The target is a Zf-HC2 domain-containing protein from Saccharopolyspora.

Target sequence: MYPFHWVPANGRRHASLDKRPWGNAYPSGMVVNTLCSQEVVADATREAWLWTTCDDCNAEARRVAEAVQGAPRLSV

Starting nanobody: QVQLVESGGGLVQPGGSLRLSCAASGRTLGNFAMNWVRQPPGKGLEWVSGIDANGGDTTYADSVEGRFTIIRDNDKKMVYLQMTSLKTEDTAVYYCAKGFIWEGEVYLIYEGQGTQVTVSS

Folding the sequences together gives this model.
């Protein structure tokens, strides 16, 4: 499980660290802040999930995934 | 691929000042907190300072508080570390890192080569 979640919006699939209100998806119409630093409106339709992945979000999501798998953490 | 480029390091005498820069190459800083982390010779990584995504909250390690200032400019995609009253103990490679919190832990993403700061007589 990773700290980010995918969200279709504006013709692309984006990634976000924003909390999902009810589980595994952002509901259509929710404003979501993306890893590529956009504010987008989620589109949870079946068709929107077929859009291409935002390259910037994908690159940032990969970095987040790598960090939680083995990167050093700071002591609190 | 390199997403963050640290620069501005150098050789300085004790009591001197330096300003480090961290440039986001081709990408925004996003909604990450940004951090400076240093590695003294032969030692592990030591967190130095952090600034939240909006630039409102800054934090500092006890060893640098009052001497170092972190600055974030989202429009220019830059983070800075203004260092004053430098000590030999500040000698290290300084890294800029993206940060986030997950399940109560802080995670850092290092994407650059760092910049060397040497404080010596």
């Amino acid at each position: 499980m990773y700290p980010f979640h995918w969200v279709p919006a504006n013709g692309r699939r984006h990634a976000s660290l924003d909390k999902r209100p009810w589980g595994n998806a952002y509901p259509s119409g929710m404003v979501v802040n993306t890893l590529c630093s956009q504010e987008v409106v989620a589109d949870a339709t079946r068709e929107a999930w077929l859009w291409t992945t935002c390259d910037d979000c994908n690159a940032e999501a990969r970095r987040v995934a790598e960090a939680v798998q083995g990167a050093p953490r700071l002591s609190v | 691929q390199v997403q963050l480029v640290e620069s501005g390091g150098g050789l300085v005498q004790p009591g001197g000042s330096l300003r480090l820069s961290c440039a986001a190459s081709g990408r925004t800083l996003g909604n990450f907190a940004m951090n400076w982390v240093r590695q003294p010779p032969g030692k592990g990584l030591e967190w130095v300072s952090g600034i939240d995504a909006n630039g409102g909250d800054t934090t500092y390690a006890d060893s640098v508080e009052g001497r170092f200032t972190i600055i974030r400019d989202n429009d220019k995609k830059m983070v800075y570390l203004q260092m004053t009253s430098l000590k030999t103990e500040d000698t290290a490679v300084y890294y800029c890192a993206k940060g986030f919190i997950w399940e109560g832990e802080v995670y850092l993403i290092y994407e650059g080569q760092g910049t060397q700061v040497t404080v010596s007589s």

Every structure and outcome here comes from predicting the complex and scoring its interface, not from measurement.

The first candidate gives the binder histidine in place of Phe32, tryptophan in place of Glu105 and glutamate in place of Ile109, and it ranks lower than the start. Originally, Phe32 and Ile109 rest on the target's Val64, and Glu105 forms a salt bridge with its Arg73. The candidate cannot be placed reliably on the target, so a loss of hydrophobic cover is only one possible cause.

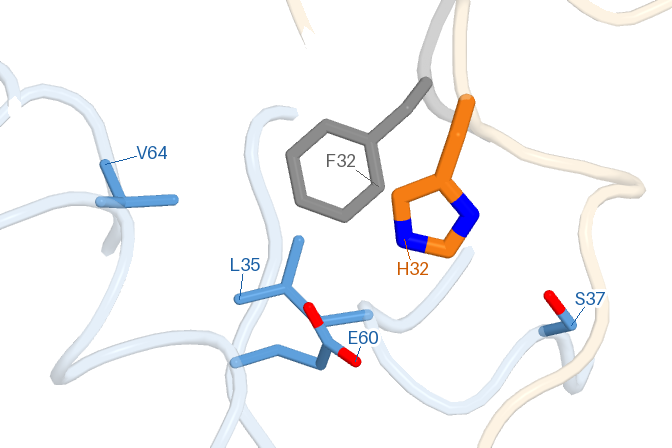
Histidine in place of Phe32, laid onto the earlier pose, with the old side chain gray, the new one orange and target Leu35, Ser37, Glu60 and Val64 blue. The close-ups each come from a single predicted structure, whose polar contacts are dashed; the text counts only contacts that most of the models share.

With tryptophan in place of Arg27, the binder ranks about the same. The arginine's salt bridge to target Asp56 disappears, and tryptophan finds no lasting partner. New hydrogen bonds elsewhere, including one from binder Tyr110 to target Glu60, may compensate. The start remains the running best.

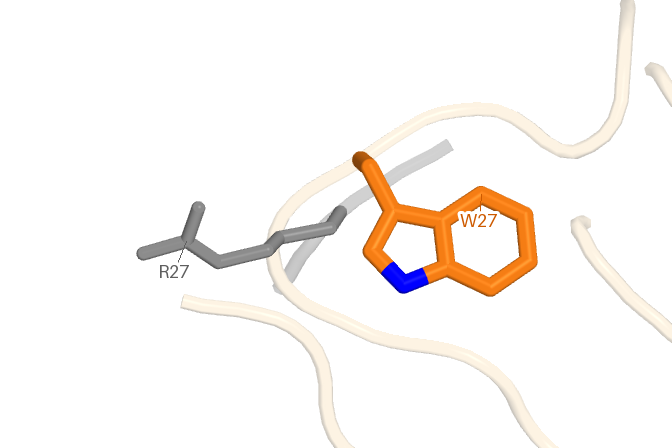
Tryptophan in place of Arg27, with the old binder laid onto the new pose and no target residue close enough to draw.

Threonine in place of Asp57 leaves the score essentially level and is not kept. Neither side chain has a steady hold on the target, which probably explains why removing the charge matters so little.

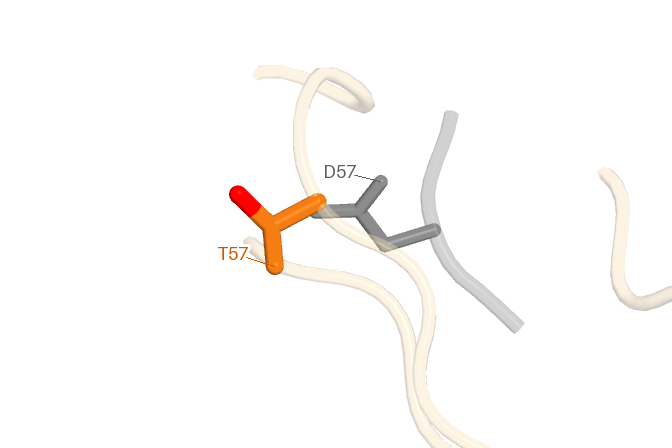
Threonine in place of Asp57, with no target residue near enough to show.

Next come aspartate in place of Asn31, tyrosine in place of Phe32 and leucine in place of Tyr107, a combination that is inferior by the score. Asn31 only brushes the target, but Phe32 covers its Val64, and Tyr107 lies against its Ala67 and Val68 while hydrogen bonding to its Arg73. Disturbing those rings could be costly, though the new complex is too uncertain to tell.

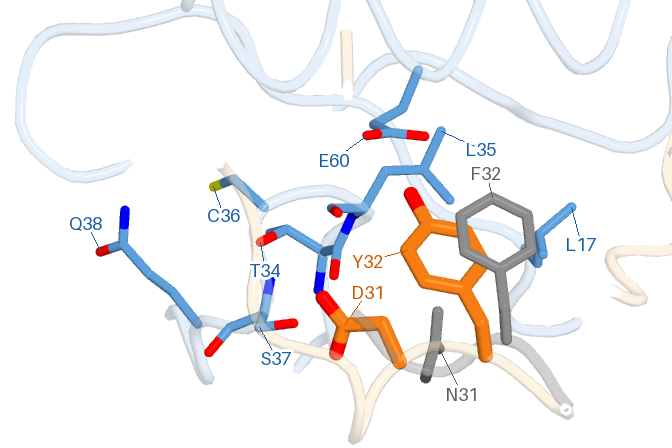
Aspartate in place of Asn31 and tyrosine in place of Phe32, laid onto the earlier pose near target Leu17, Leu35 and Ser37.

Tyrosine in place of Glu105 ranks higher and becomes the running best. Glutamate pairs with the target's Arg73, whereas tyrosine gives up that salt bridge and lies along the target loop of Arg73, Leu74 and Ser75. Since this replacement comes alone, the gain belongs to it. The loop seems to reward broad contact with a flat ring more than a charge pair, which water can weaken.

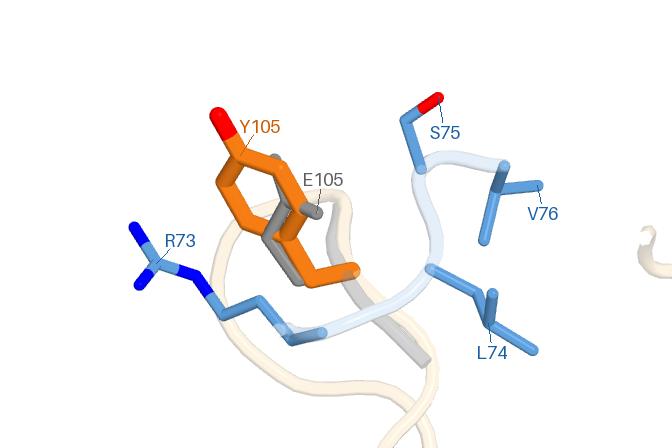
Tyrosine in place of Glu105, beside target Arg73, Leu74, Ser75 and Val76.

Glycine in place of Asn31, proline in place of Ala33 and arginine in place of Glu103 are together superior by the score, and all are carried forward. Glycine surrenders hydrogen bonds to the target's Asp18 and the backbone of its Asn33, but proline adds nonpolar contact with target Leu17. Arg103 merely grazes target Met1. Elsewhere, binder Val37 and Leu45 meet target Leu74, and binder Ala53 meets target Asn33. The added packing may outweigh the lost bonds, although no single replacement can claim the credit.

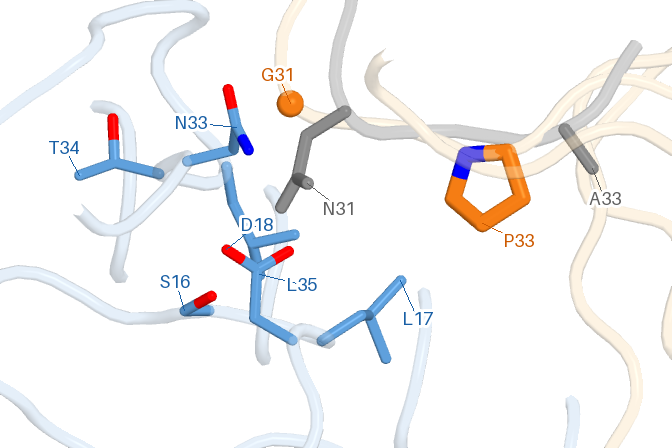
Glycine in place of Asn31 and proline in place of Ala33, near target Leu17, Asp18, Asn33 and Leu35.

A candidate with threonine in place of Pro33, valine in place of Phe100 and tryptophan in place of Gly104 ranks far lower. In the running best, Pro33 touches target Leu17, Phe100 spans target Pro3, Val64, Ala67 and Val68, and Gly104 bonds backbone to backbone with target Val76. No dependable pose emerges for the candidate. Valine may be too short for that hydrophobic patch, or tryptophan too bulky for the glycine's position.

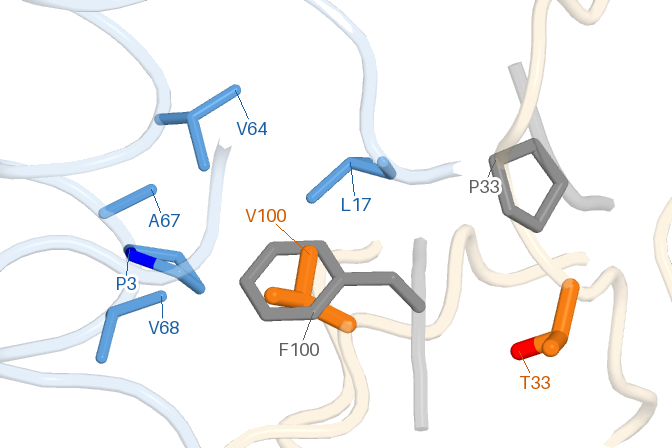
Valine in place of Phe100 and threonine in place of Pro33, with target Pro3, Leu17, Val64, Ala67 and Val68.

On its own, phenylalanine in place of Pro33 ranks lower. Proline sits against the target's Leu17, while the larger ring settles on nothing. Hydrophobicity alone is apparently not enough here, and proline's compact shape or rigid backbone may be what suits the site.

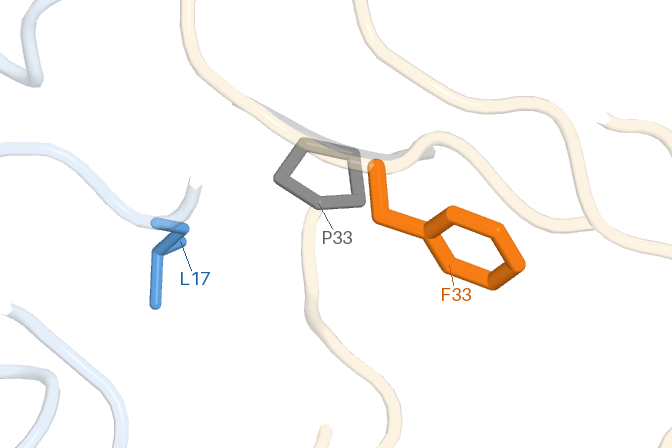
Phenylalanine in place of Pro33, beside target Leu17.

Serine in place of Gly30, proline in place of Phe32 and valine in place of Tyr105 make a candidate far inferior by the score. Phe32 nestles among target Leu17, Leu35 and Val64, and proline keeps none of these contacts. Valine retains only Arg73 of the target loop, while serine just skims target Ser37. Losing aromatic packing in two separate places is a plausible cause.

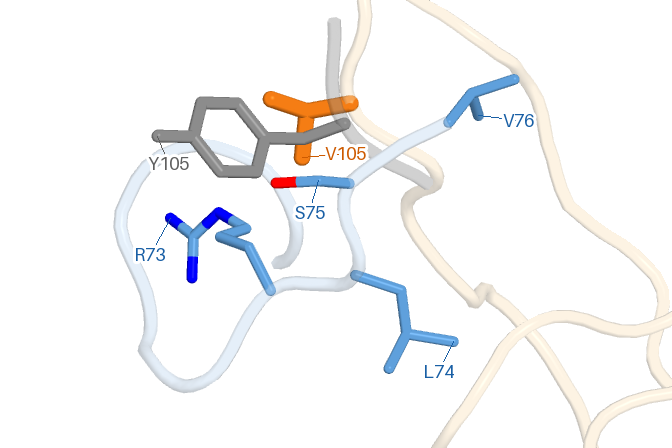
Valine in place of Tyr105, with target Arg73, Leu74, Ser75 and Val76.

With tyrosine in place of Lys98, leucine in place of Phe100 and aspartate in place of Tyr105, the binder ranks much lower. The lysine's salt bridge to target Glu60 is gone, and leucine reaches target Pro3 but not the helix that phenylalanine also covers. Aspartate trades the tyrosine's packing for contact with target Pro72 and a hydrogen bond to target Ser75, seemingly too little to offset the losses.

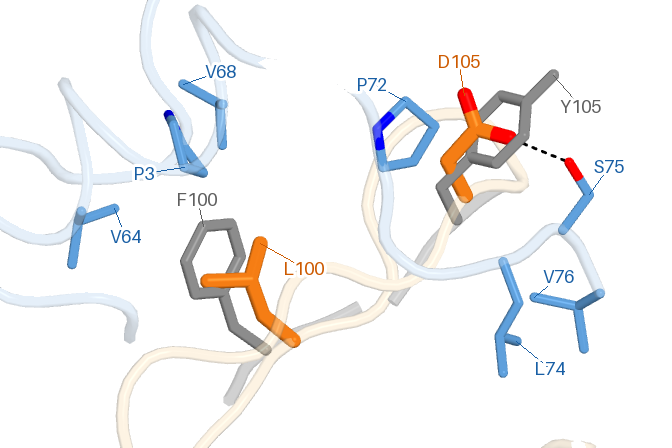
Leucine in place of Phe100 and aspartate in place of Tyr105, near target Pro3, Val64, Val68, Pro72 and Ser75.

Another candidate puts leucine in place of both Trp102 and Gly104, with lysine in place of Leu108, and is far inferior by the score. Trp102 normally covers the target's Met1, Tyr2, Pro3 and Val68, a surface leucine is unlikely to match. Gly104 supplies the backbone bond to target Val76, while Leu108 makes only glancing contact. Without a trustworthy model of the new complex, the cause stays open.

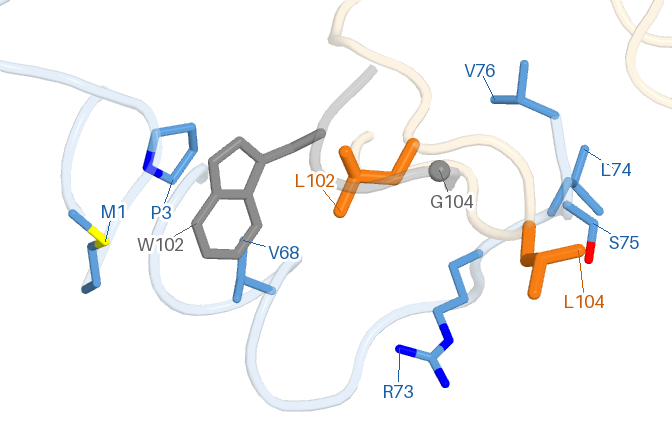
Leucine in place of both Gly104 and Trp102, laid onto the earlier pose near target Met1, Pro3, Val68 and Val76.

Glycine in place of Arg27, asparagine in place of Lys98 and phenylalanine in place of Tyr105 rank lower as a set. The two basic residues form salt bridges with the acidic patch of target Asp56 and Glu60, and their neutral successors make no steady contact. Phenylalanine stays on the target loop, at Pro72 and Ser75. The lost charge pairing is a likely contributor, though the missing hydroxyl could matter too.

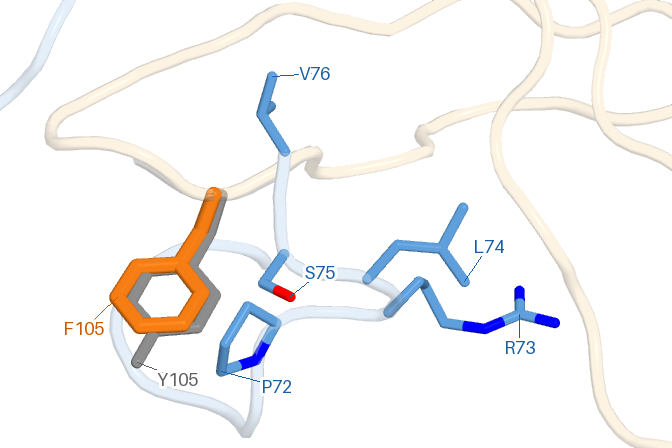
Phenylalanine in place of Tyr105, along the target loop from Pro72 to Val76.

Valine in place of Phe32 is inferior by the score. Where the ring touches target Leu17, Leu35 and Val64, valine scarcely reaches Leu35. Both side chains are hydrophobic and nothing else is replaced, so this site appears to need phenylalanine's size and shape.

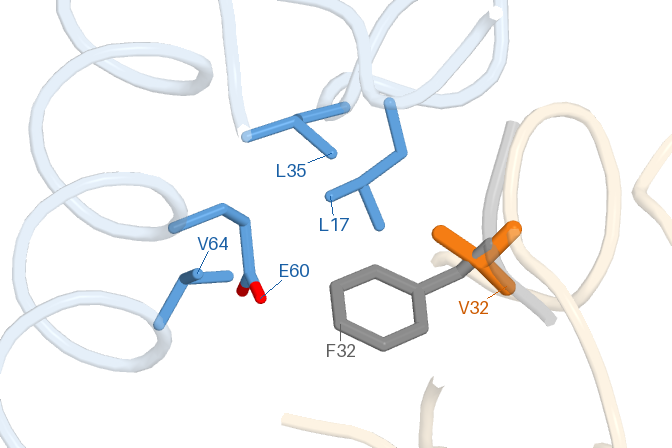
Valine in place of Phe32, with target Leu17, Leu35, Glu60 and Val64.

Histidine in place of Arg103 ranks roughly level with the running best, which stays as it is. Arginine's faint contact with target Met1 vanishes, as does a salt bridge between binder Arg27 and target Glu60. Neither seems to carry much weight.

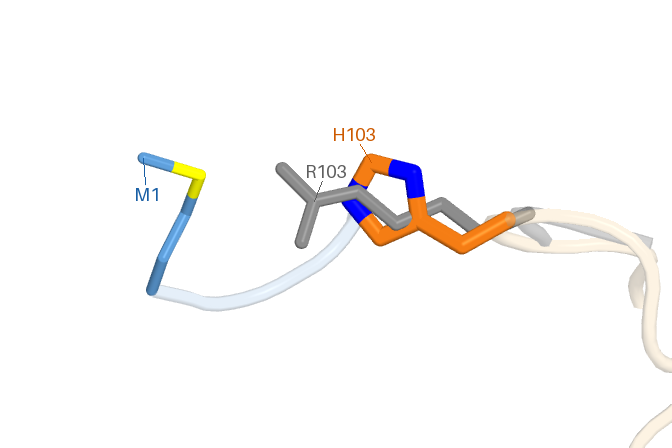
Histidine in place of Arg103, near target Met1.

Serine in place of Leu29, tyrosine in place of Gly31 and glutamine in place of Ala53 rank higher together, giving a new running best. Tyrosine lies against target Ser37 and Glu39, where glycine offers almost no surface. Glutamine keeps alanine's contact with target Asn33 and adds a hydrogen bond to target Asp18. Serine hardly touches the target, but its neighbor Thr28 now meets target Cys36 and Asp56 and hydrogen bonds to target Glu60. A few contacts lapse elsewhere, yet the wider footprint probably explains the group's gain.

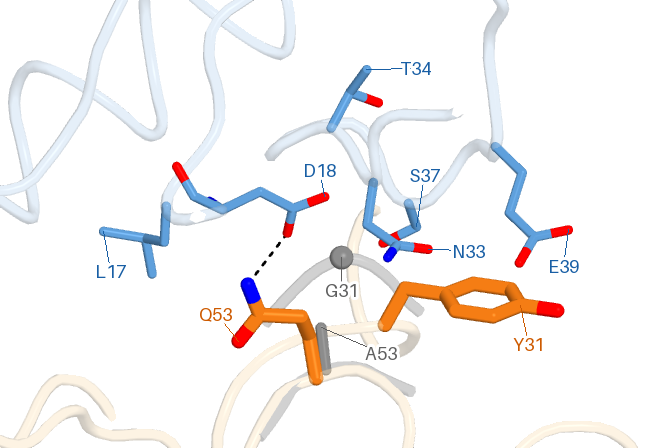
Tyrosine in place of Gly31 and glutamine in place of Ala53, with target Asp18, Asn33, Ser37 and Glu39.

Adding lysine in place of Ser29, valine in place of Arg103 and tyrosine in place of Ile109 yields a lower-ranking candidate. Isoleucine leans on target Arg63, whereas tyrosine reaches along that helix to Ala67 and the backbone of Val64. Lysine makes a backbone hydrogen bond with target Ser37, and valine has no stable partner. Meanwhile binder Arg27 loses its salt bridge to target Asp56, so the new contacts may come at the expense of better ones.

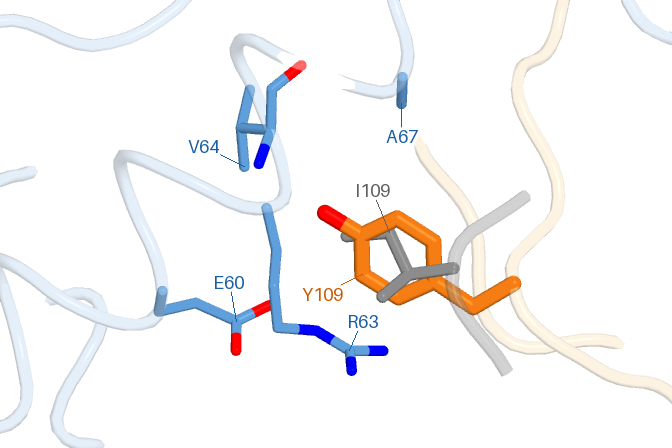
Tyrosine in place of Ile109, beside target Glu60, Arg63, Val64 and Ala67.

The binder with alanine in place of Lys98, asparagine in place of Trp102 and threonine in place of Gly104 ranks far lower. The old residues provide, respectively, the salt bridge to target Glu60, the cover over the target's N-terminus and the backbone bond to target Val76. The prediction settles on no convincing arrangement, perhaps because several anchors are disturbed at once.

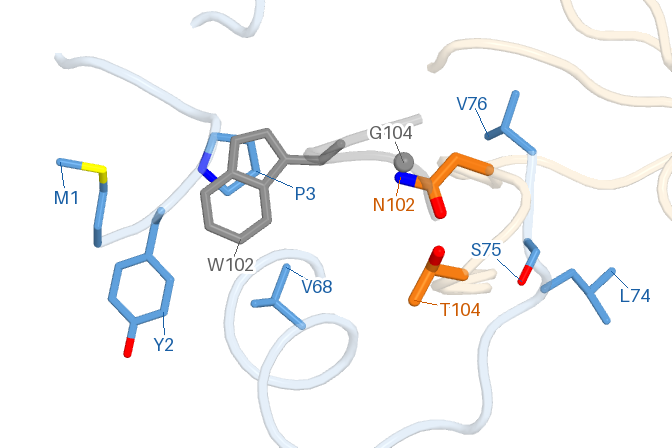
Asparagine in place of Trp102 and threonine in place of Gly104, laid onto the earlier pose near target Met1, Tyr2, Pro3 and Val76.

Aspartate in place of both Thr28 and Asn54, with valine in place of Tyr105, is markedly inferior by the score. Thr28 sits against the target's Asp56 and Glu60, and aspartate loses those contacts, plausibly through repulsion between like charges. Valine only skims the target loop where tyrosine rests on Arg73. Binder position 54 barely reaches target Asn33 either way, so its contacts explain little.

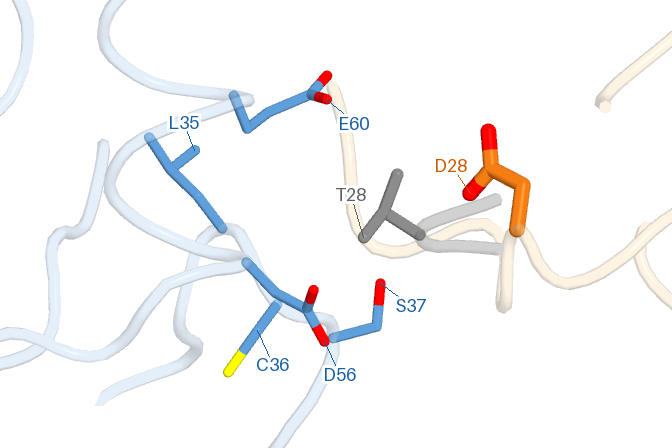
Aspartate in place of Thr28, with target Cys36, Ser37, Asp56 and Glu60.

Tyrosine in place of Phe32, leucine in place of Ile101 and isoleucine in place of Tyr107 rank far lower in combination. Tyr32 keeps target Leu17 and Leu35 but loses target Val64, while Leu101 preserves the contact with target Val76. Ile107 still touches target Ala67 and Arg73, but gives up target Val68 and the hydrogen bond to Arg73. A looser fit along the target's helix may be responsible.

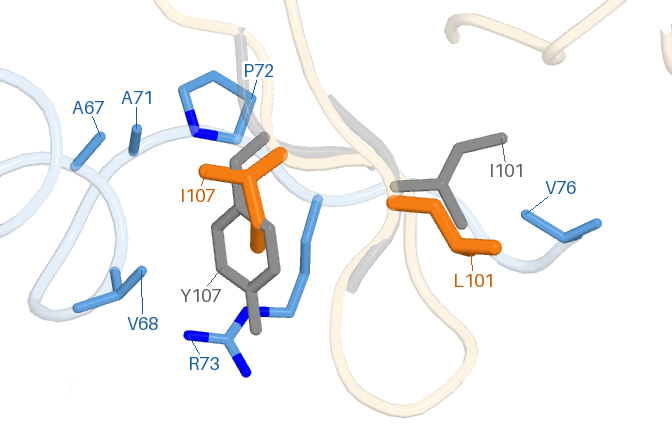
Isoleucine in place of Tyr107 and leucine in place of Ile101, near target Ala67, Val68, Arg73 and Val76.

The best design overall carries Ser29, Tyr31, Pro33, Gln53, Arg103 and Tyr105. It ranks far higher than the start, and its interface is predicted with confidence.

Final sequence: QVQLVESGGGLVQPGGSLRLSCAASGRTSGYFPMNWVRQPPGKGLEWVSGIDQNGGDTTYADSVEGRFTIIRDNDKKMVYLQMTSLKTEDTAVYYCAKGFIWRGYVYLIYEGQGTQVTVSS

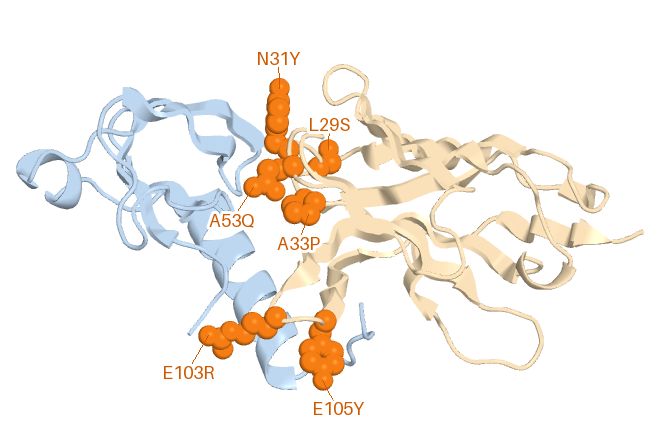
The whole final complex, with the target pale blue, the binder pale orange and side chains that differ from the start as orange spheres.

Against this target, the predictions favor aromatic side chains over its hydrophobic surfaces. The binder's Phe32 fits among target Leu17, Leu35 and Val64, while its Phe100, Trp102 and Tyr107 cover the target's N-terminus and the helix face of Val64, Ala67 and Val68. The target loop from Arg73 to Val76 suits a tyrosine at binder position 105, backbone hydrogen bonds from binder Gly104 and Val106, and nonpolar support from binder Val37, Leu45, Trp47 and Ile101. Single replacements back the choices at 32, 33 and 105, while the others rest on grouped replacements or modelled contacts alone.

Around that core, the favored binder meets the target's acidic Asp56 and Glu60 with positive Arg27 and Lys98 and a neutral hydrogen bond donor at Thr28, although Arg27 alone can be exchanged at little cost. It also has a compact Pro33 against target Leu17, Ile109 against target Arg63, and Tyr31 and Gln53 extending the interface. Binder positions 57 and 103 appear tolerant. The predictions argue against shrinking the core aromatics or putting a large ring at 33 and, less certainly, against replacing Gly104, removing the charge at 98 or bringing an acid up to the target's acidic patch.